# Fitting an antibody to a BON domain-containing protein

A loop phenylalanine is the only aromatic residue in this binding site on our target, a BON domain-containing protein from Planobispora siamensis. The site also includes an arginine-rich helix, a short strand and further loops.

Target sequence: TGKIVGTVHQGDLLKIFMRSAADLRREVVRALAGLDFATDGVTVAVEDGVITLGGRVALCSQIAPLVAAVESVDGVTGVEDAVTFTVDDLVAAPMPFL

Starting antibody Fv, with heavy (HC) and light (LC) chains: VH: QVQLQQSRAELARPGASVKMSCKASGYSSDISQLQWVKQRPGQALEWIGYIIADYDIGKNNQKFKDKATLTADKSSSTAYMQLSSLTSDDSAVYYCARRTDDDDYWGQGTTLTVSS VL: DIVLTQSPAILSVTPGDSVSLSCRASQSIGTVAHWYQQRSHESPRLLITYTFIRASGIPSRFSGNGSGTDFTLNINSVETEDFGMYFCQQGMPNPYTFGGGTKLEIK

Predicted structure:
Amino acid sequence: TGKIVGTVHQGDLLKIFMRSAADLRREVVRALAGLDFATDGVTVAVEDGVITLGGRVALCSQIAPLVAAVESVDGVTGVEDAVTFTVDDLVAAPMPFL
Amino acid sequence: QVQLQQSRAELARPGASVKMSCKASGYSSDISQLQWVKQRPGQALEWIGYIIADYDIGKNNQKFKDKATLTADKSSSTAYMQLSSLTSDDSAVYYCARRTDDDDYWGQGTTLTVSS
Amino acid sequence: DIVLTQSPAILSVTPGDSVSLSCRASQSIGTVAHWYQQRSHESPRLLITYTFIRASGIPSRFSGNGSGTDFTLNINSVETEDFGMYFCQQGMPNPYTFGGGTKLEIK
């Protein structure tokens, strides 16, 4: 029940951790699928409950909802945001004569 | 480059079911959504739903929840759409498609004809 | 469902003309509007995403503008390869919807 034996000690812990990470990754993917923009260019890595998001989205403004969706997944303890964007839509467009 | 190859045209009778396929080749991420879209002759496109093949996660447009069933076979990189209880309104070209942030990829379409 | 109304239904032009195609949404969709081209006997192809952003490989003669409920696709100096159907799509979920299309044809 709490007993650890050689290979079982490290092997069992790694196996449990790996299954949990895969389950967590699946729920992160489900959360991304719920967003109303394309996430095909996003990468997801899971380590110790921390999700690292990389890759690219179309608009800078999409990053905040992307991170928020992942943060809301049960079991996520942190999110590292390394996502890039194609267009910075948070910067005001050039204004003629202003 | 992603390519989407769809199954051949189908001829079916009212009340029957058909299952069409969309095989992906080339690189795509394991979280890619494969969209299914209907287009009747001379008409607009209608979104049916999507599936993420690697996770068997999907969503149907509520209009199609009793009409279309989306499935996938991860090992063959093939998605399927089954249409049930066919009527003449189901006669259309059906597309599978993928969207990235700045591009899209479409299959060539599968034509379904439902006739008595 | 959000209804997208495209006008005109048919637009007859001579190559070299500049044209604007309209798409109006039944409720605000912010700037989440996309435009597709479909040539005869071909699959659709993305032209403009998020109202303003040209898709990969799309020539600069295509541009988009709008917000809220009114959106426009502009084609400067129409070329012979541009004739075909144009559809707008709104990208708000539940469900995604498309306009009825504008046919761009040679005069």
């Amino acid at each position: 029940t709490g007993k650890i034996v050689g290979t079982v000690h490290q092997g069992d812990l790694l196996k449990i951790f790996m299954r949990s990470a895969a389950d967590l990754r699946r729920e992160v993917v489900r959360a991304l699928a719920g967003l109303d923009f394309a996430t095909d260019g996003v990468t997801v890595a899971v380590e110790d409950g921390v999700i690292t998001l990389g890759g690219r989205v179309a608009l800078c403004s999409q990053i905040a909802p992307l991170v928020a969706a992942v943060e809301s997944v049960d079991g996520v303890t942190g999110v590292e945001d390394a996502v890039t964007f194609t267009v910075d839509d948070l910067v005001a467009a050039p204004m003629p004569f202003l | 480059q992603v390519q989407l190859q769809q199954s051949r045209a189908e001829l079916a009778r009212p009340g029957a079911s058909v299952k069409m396929s969309c095989k992906a080749s080339g690189y795509s991420s394991d979280i890619s959504q494969l969209q299914w879209v209907k287009q009747r002759p001379g008409q607009a496109l209608e979104w049916i739903g999507y599936i993420i093949a690697d996770y068997d996660i999907g969503k149907n447009n509520q209009k199609f929840k009793d009409k279309a069933t989306l499935t996938a076979d991860k090992s063959s990189s093939t998605a399927y759409m089954q249409l049930s209880s066919l009527t003449s309104d189901d006669s259309a070209v059906y597309y599978c498609a993928r969207r990235t942030d700045d591009d899209d990829y479409w299959g060539q379409g599968t034509t379904l004809t439902v006739s008595s | 469902d959000i209804v997208l109304t495209q006008s005109p239904a048919i637009l007859s032009v001579t190559p070299g003309d500049s044209v604007s195609l309209s798409c109006r949404a039944s409720q605000s969709i912010g700037t989440v509007a996309h435009w597709y081209q479909q040539r005869s006997h071909e699959s659709p192809r993305l032209l403009i995403t998020y109202t303003f952003i040209r898709a990969s490989g799309i020539p600069s003669r295509f541009s988009g503008n709008g917000s809220g409920t009114d959106f426009t696709l502009n084609i400067n100096s129409v070329e012979t390869e541009d004739f075909g159907m144009y559809f707008c799509q709104q990208g708000m979920p539940n469900p995604y919807t498309f306009g009825g299309g504008t046919k761009l044809e040679i005069k």

Numbering is sequential along each chain and follows no antibody scheme. Binder residues carry HC or LC, and unlabelled residues belong to the target. Every structure, gain, loss and tie here is a computed estimate, not a measurement. Each design is built on and compared with the reference, the best design so far.

Initially, HC CDR1 and CDR2 cover the helix and Asp40, while HC Asp101 and HC Asp102 form salt bridges with Arg56. LC Tyr50 lies against Phe37, Ala58 and Leu59.

## Design 1: HC D30E and Y55L

With HC D30E and Y55L, the binder is expected to bind far less tightly. In the reference, HC Asp30 forms a salt bridge with Arg25, while HC Tyr55 hydrogen-bonds to that arginine and rests on Arg26 and Val29. The variant cannot be placed reliably, so its contacts are unknown. A longer acid may misalign the charges, and leucine lacks tyrosine's ring and hydroxyl.

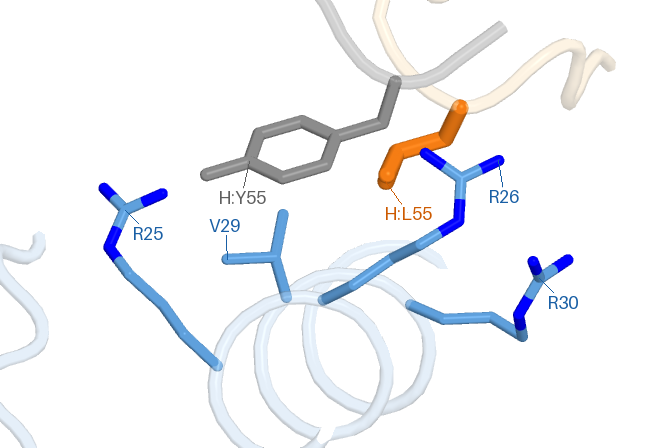
HC Y55L, with the old side chain gray, the new one orange, and target Arg25, Arg26, Val29 and Arg30 blue. These views use one predicted model apiece and draw its polar contacts as dashes; a bond that most other predictions lack is treated as absent in the text.

## Design 2: LC M92Y and N94Q

The modeled complex suggests that LC M92Y and N94Q tighten binding. In CDR3, LC Met92 only grazes Asp36, and LC Asn94 has no stable partner. Now LC Tyr92 lies against Asp36, Phe37 and Leu59, while LC Gln94 meets Asp36 and forms a hydrogen bond between their backbones.

The binder shifts, giving up HC hydrogen bonds to Asp40 and Ala33 and gaining one from HC Gln33 to Thr39. Better coverage of the Phe37 loop plausibly explains the gain. Both mutations enter the reference.

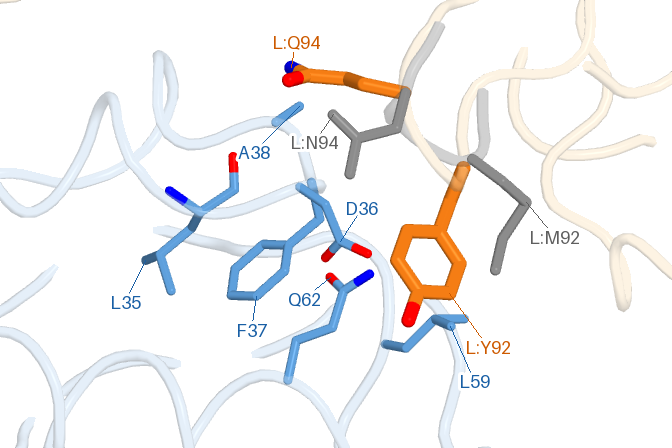
LC M92Y and N94Q near target Asp36, Phe37 and Leu59, with the old binder overlaid on the new pose.

## Design 3: HC Q33N and LC Q94Y

Under HC Q33N and LC Q94Y, interaction is predicted to be strongly disfavoured. The shorter HC Asn33 still touches Asp40 but loses the hydrogen bond to Thr39. LC Tyr94 contacts Asp36 and Phe37 without the earlier backbone bond. The salt bridge and hydrogen bond to Arg25 also disappear, suggesting that the disturbance spreads to the helix.

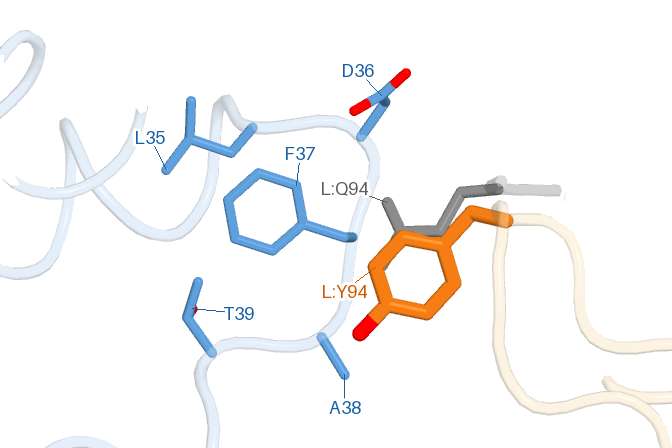
LC Q94Y beside the target loop from Leu35 to Thr39.

## Design 4: HC I57Y and K59L

According to the model, HC I57Y and K59L likely diminish binding greatly. In the reference CDR2, HC Ile57 sits against Val29 and Arg30, and HC Lys59 hydrogen-bonds to the backbone of Ala33 and Leu35. No trustworthy pose emerges for the variant. Tyrosine may crowd the helix, and leucine's side chain cannot donate hydrogen bonds.

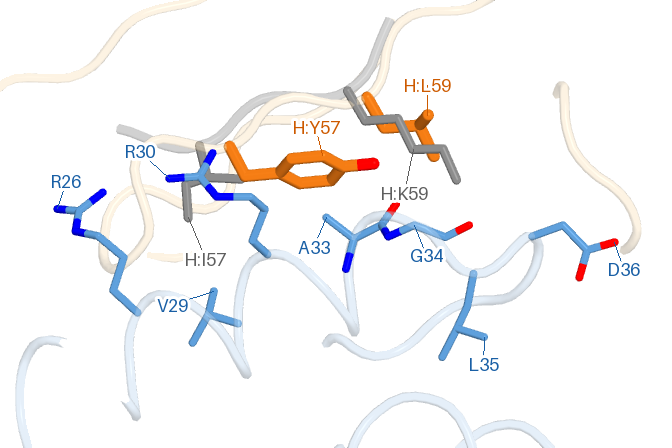
HC I57Y and K59L, overlaid on the earlier pose, near target Val29, Arg30, Ala33 and Leu35.

## Design 5: LC Y92F and P93E

With LC Y92F and P93E, much weaker binding is expected. LC Phe92 keeps the Leu59 contact but loses Asp36 and Phe37, while LC Glu93, like the proline, only brushes Asp36. New hydrogen bonds to the backbone of Ala33 and Ala38 do not compensate. The missing hydroxyl, the loss of proline's rigidity or repulsion from Asp36 could each contribute.

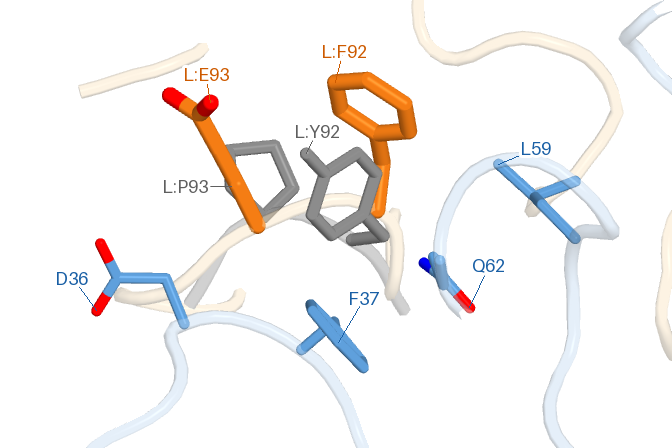
LC Y92F and P93E with target Asp36, Phe37, Leu59 and Gln62.

## Design 6: HC I31T and I57R

Modeling suggests that HC I31T and I57R loosen binding sharply. Both isoleucines contact Val29 in the reference, with HC Ile31 also reaching Val42 and HC Ile57 reaching Arg30. The variant's placement is uncertain. Polar replacements probably suit these valines poorly, and the new arginine may repel Arg30.

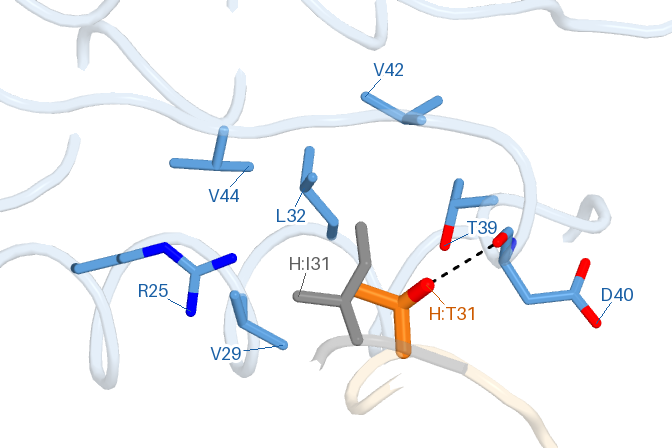
HC I31T among target residues including Val29, Leu32 and Val42.

## Design 7: LC T31D and V32A

Under LC T31D and V32A, the computed interaction is heavily disfavoured. In CDR1, LC Thr31 skims Val87 and LC Val32 rests on Leu59, but neither replacement holds a lasting contact. The binder moves, regaining hydrogen bonds to Asp40 but losing those from HC Gln33 to Thr39 and HC Lys59 to Ala33. Added charge and reduced bulk may both suit this nonpolar patch poorly.

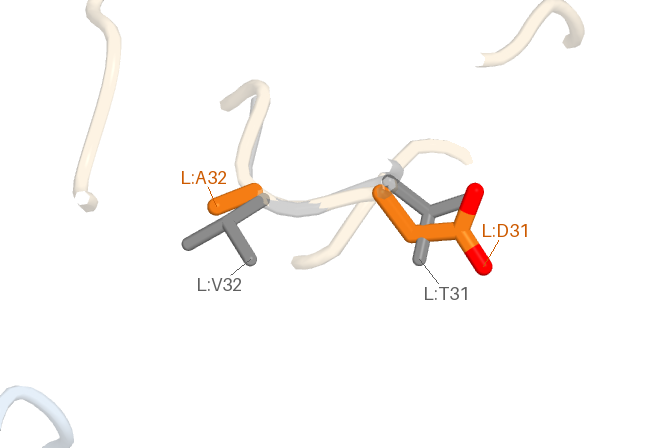
LC T31D and V32A, with the old binder overlaid on the new pose and no target residue near enough to draw.

## Design 8: HC Y50R and LC Y50D

From what the model says, HC Y50R and LC Y50D likely diminish binding. HC Arg50 hydrogen-bonds to the backbone of Ala33, which the tyrosine hardly reaches. LC Asp50 retains contact with Ala58 and Thr86 and adds a hydrogen bond to Thr86. However, HC Lys59 loses its bonds to Ala33 and Leu35, and HC Ile57 leaves Val29. The arginine may be displacing a useful neighbour.

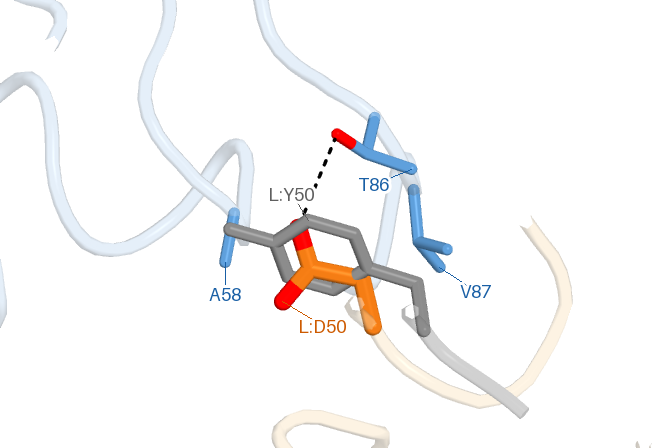
LC Y50D beside target Ala58, Thr86 and Val87.

## Design 9: LC G30N and Y50Q

With LC G30N and Y50Q, the binder is expected to bind more tightly. LC Asn30 reaches Leu59, where glycine has no stable contact. LC Gln50 keeps the tyrosine's contacts with Ala58 and Thr86, adds Val87 and hydrogen-bonds to the Ala58 backbone, a role suited to a flexible amide.

LC Thr31 settles against Val87 and LC Val32 against Ala58, although LC Tyr92 leaves Leu59. The gain may reflect a closer overall fit to these loops. Both mutations join the reference.

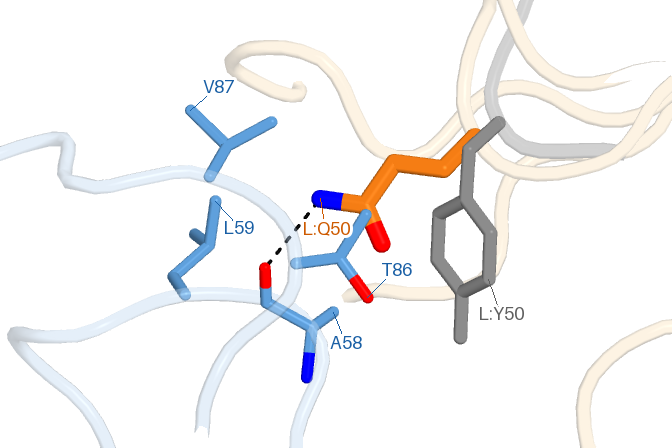
LC Y50Q beside target Ala58, Leu59, Thr86 and Val87.

## Design 10: HC Q33A and R99D

The modeled complex suggests that HC Q33A and R99D loosen binding. HC Ala33 still touches Asp40 but cannot make glutamine's hydrogen bond to Thr39. HC position 99, in CDR3, only grazes Asp40 with either charge. The lost bond is the simpler explanation, though this pair cannot exclude a charge effect.

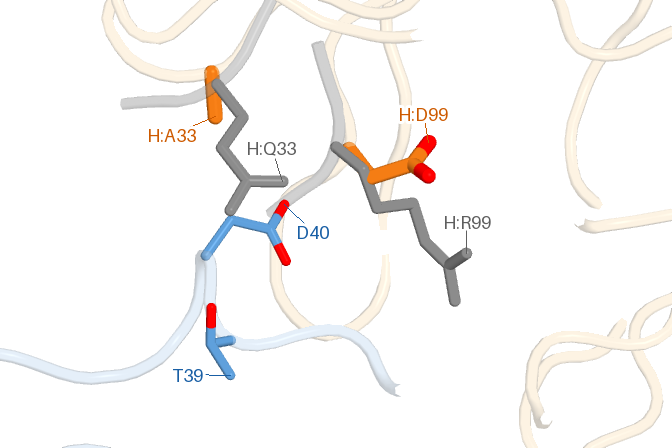
HC Q33A and R99D near target Thr39 and Asp40.

## Design 11: LC Q50Y and G91V

Under LC Q50Y and G91V, interaction is predicted to be disfavoured. Restoring tyrosine removes the Ala58 hydrogen bond and the Val87 contact, while LC Val91, like glycine, scarcely reaches Ala38. LC Thr31 also leaves Val87, and LC Tyr92 leaves Asp36. This fits a preference for glutamine at LC position 50, although valine may also strain CDR3.

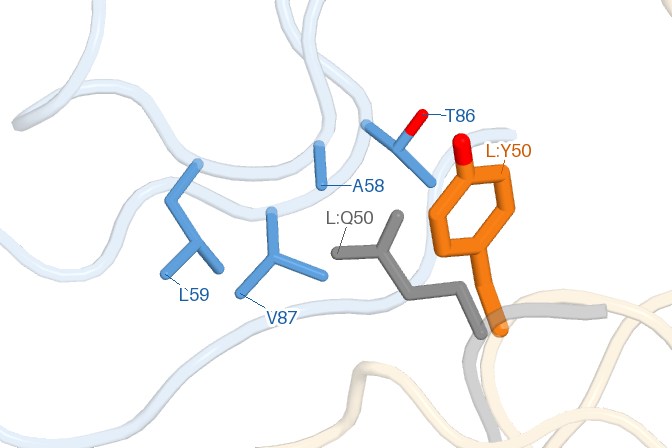
LC Q50Y with target Ala58, Leu59, Thr86 and Val87.

## Design 12: LC P93K and Y96F

According to the model, LC P93K and Y96F likely have little effect on binding. LC Lys93 stays as marginal to Asp36 as proline, while LC Phe96 turns a glancing approach to Phe37 and Ala38 into close contact. Other contacts form, but LC Tyr92 trades Asp36 and Phe37 for Leu59, and HC Lys59 loses its Leu35 bond. Gains and losses may cancel, and the reference stands.

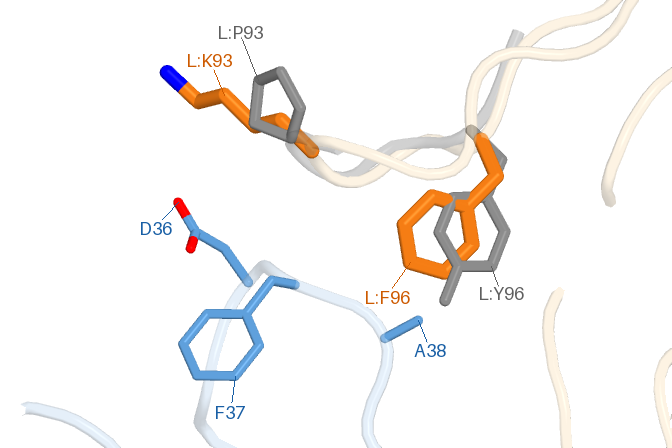
LC P93K and Y96F near target Asp36, Phe37 and Ala38.

## Design 13: HC I31L and R99D

With HC I31L and R99D, the binder is expected to bind about as tightly. HC Ile31 makes only light contacts in this reference, whereas leucine presses against Val29, Thr43 and Val44. HC Asp99 remains peripheral to Asp40. Unless leucine masks a penalty, this points to HC Q33A as the costly mutation in design 10. Neither mutation is kept.

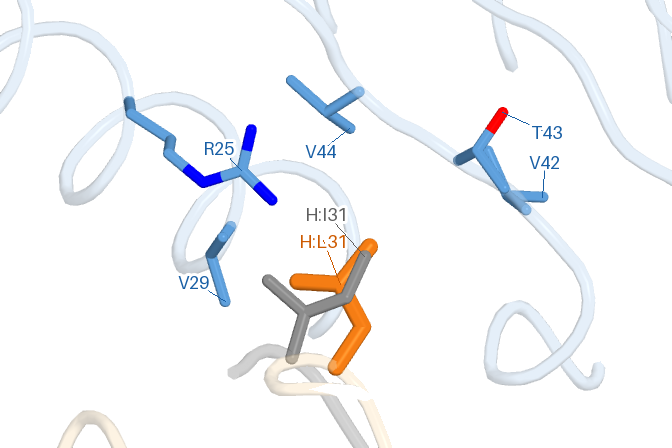
HC I31L facing target Arg25, Val29 and Val42 to Val44.

## Design 14: HC D104I and LC F52N

The modeled complex suggests that HC D104I and LC F52N leave binding essentially unchanged. Neither position, in HC CDR3 or LC CDR2, engages the target consistently before or after. That probably explains why such large chemical changes are tolerated. The reference stays.

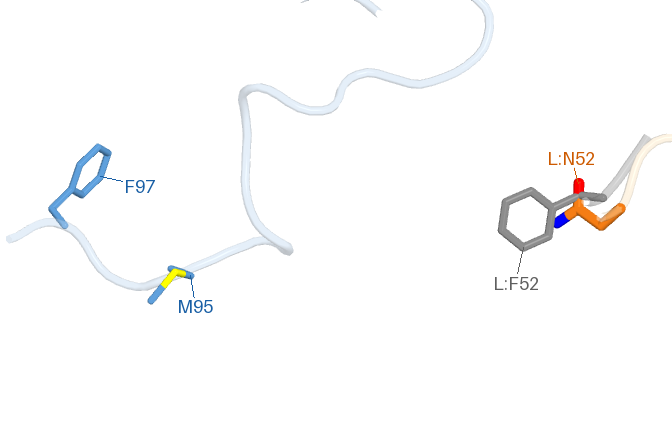
LC F52N with target Met95 and Phe97.

## Design 15: HC I31V and LC F52G

Under HC I31V and LC F52G, predicted interaction is largely unaffected. The smaller HC Val31 still brushes Arg25, Val29 and Val42 but no longer Thr43 or Val44, so those faint contacts seem dispensable. LC position 52 remains disengaged without its ring. Neither mutation is retained.

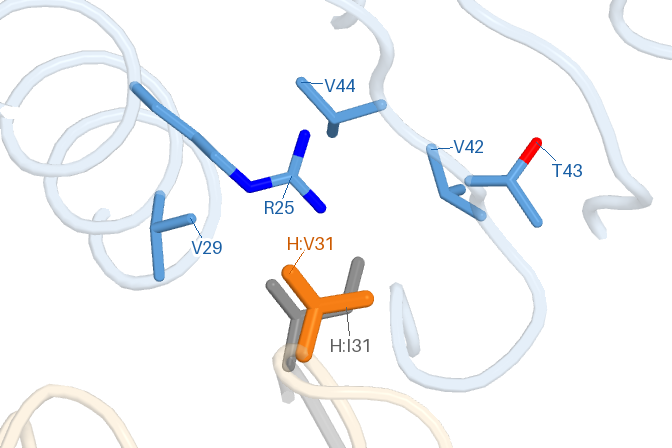
HC I31V facing target Arg25, Val29 and Val42 to Val44.

## Design 16: HC I31L and LC F52N

From what the model says, HC I31L and LC F52N likely make no real difference to binding. HC Leu31 again fits more closely than isoleucine against Val29, Thr43 and Val44, while LC Asn52 finds no regular partner. The extra contact brings no evident benefit, and the reference holds.

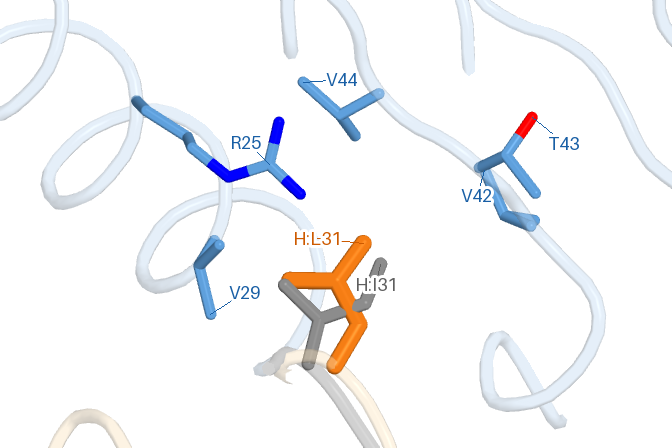
HC I31L near target Val29, Thr43 and Val44.

## Design 17: LC F52Y and I53L

With LC F52Y and I53L, binding is expected to be about as tight as before. LC Tyr52 has no more lasting contact than phenylalanine, and LC Leu53 skims Thr86 as isoleucine does. These conservative mutations probably lie too near the interface's edge to matter, and neither is adopted.

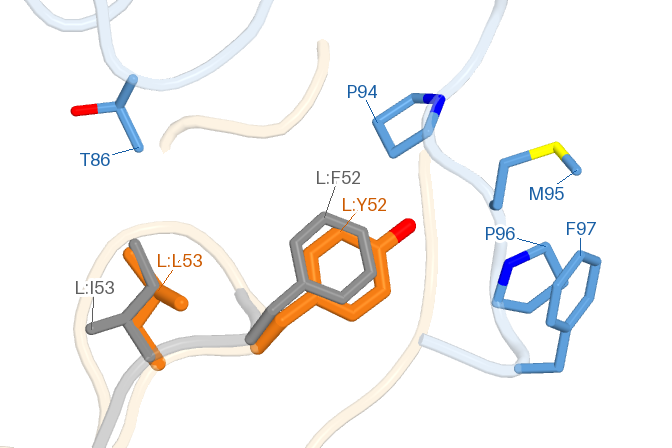
LC F52Y and I53L with target Thr86 and Pro94 to Phe97.

## The resulting antibody

Design 9 is the overall best, carrying LC G30N, Y50Q, M92Y and N94Q with the original HC. It is predicted to bind far better than the starting antibody, and its interface is modeled with confidence.

Final sequence: VH: QVQLQQSRAELARPGASVKMSCKASGYSSDISQLQWVKQRPGQALEWIGYIIADYDIGKNNQKFKDKATLTADKSSSTAYMQLSSLTSDDSAVYYCARRTDDDDYWGQGTTLTVSS VL: DIVLTQSPAILSVTPGDSVSLSCRASQSINTVAHWYQQRSHESPRLLITQTFIRASGIPSRFSGNGSGTDFTLNINSVETEDFGMYFCQQGYPQPYTFGGGTKLEIK

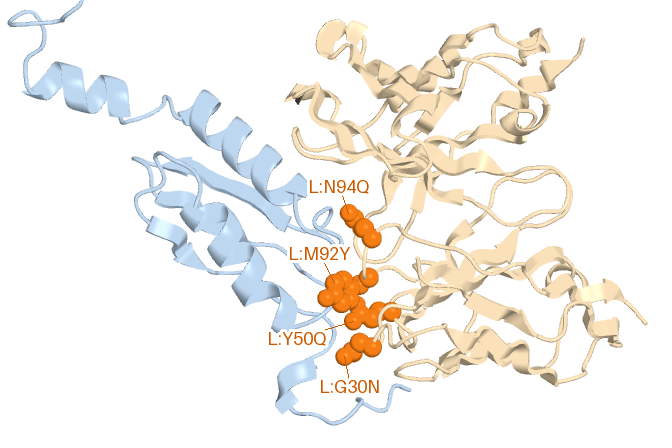
The whole final complex, with the target pale blue, the binder pale orange and side chains that differ from the start as orange spheres.

## What this target wants from a binder

Because the mutations come in pairs, preferences at single positions remain inferences. Along the helix, the predictions favour HC Asp30 and HC Tyr55 as polar partners for Arg25, aliphatic HC Ile52 and HC Ile57 over Val29, and HC Lys59 as a donor to the backbone of Ala33 and Leu35.

At the Phe37 loop, they favour an amide long enough to reach Thr39 at HC position 33, with LC Tyr92 against Asp36 and Phe37 and LC Gln94 pairing backbones with Asp36. Around Ala58, Leu59 and Val87, they favour uncharged side chains: LC Asn30, LC Thr31, LC Val32 and the hydrogen-bonding LC Gln50.

LC position 52 appears permissive, and HC position 31 accepts isoleucine, leucine or valine. The predictions argue against shortening HC Gln33, making the isoleucines near Val29 polar, disturbing the partners of Arg25 or removing the donor at HC position 59. Acids at LC positions 31, 50 and 93 also deserve caution, since each appears only in a design predicted to bind less well.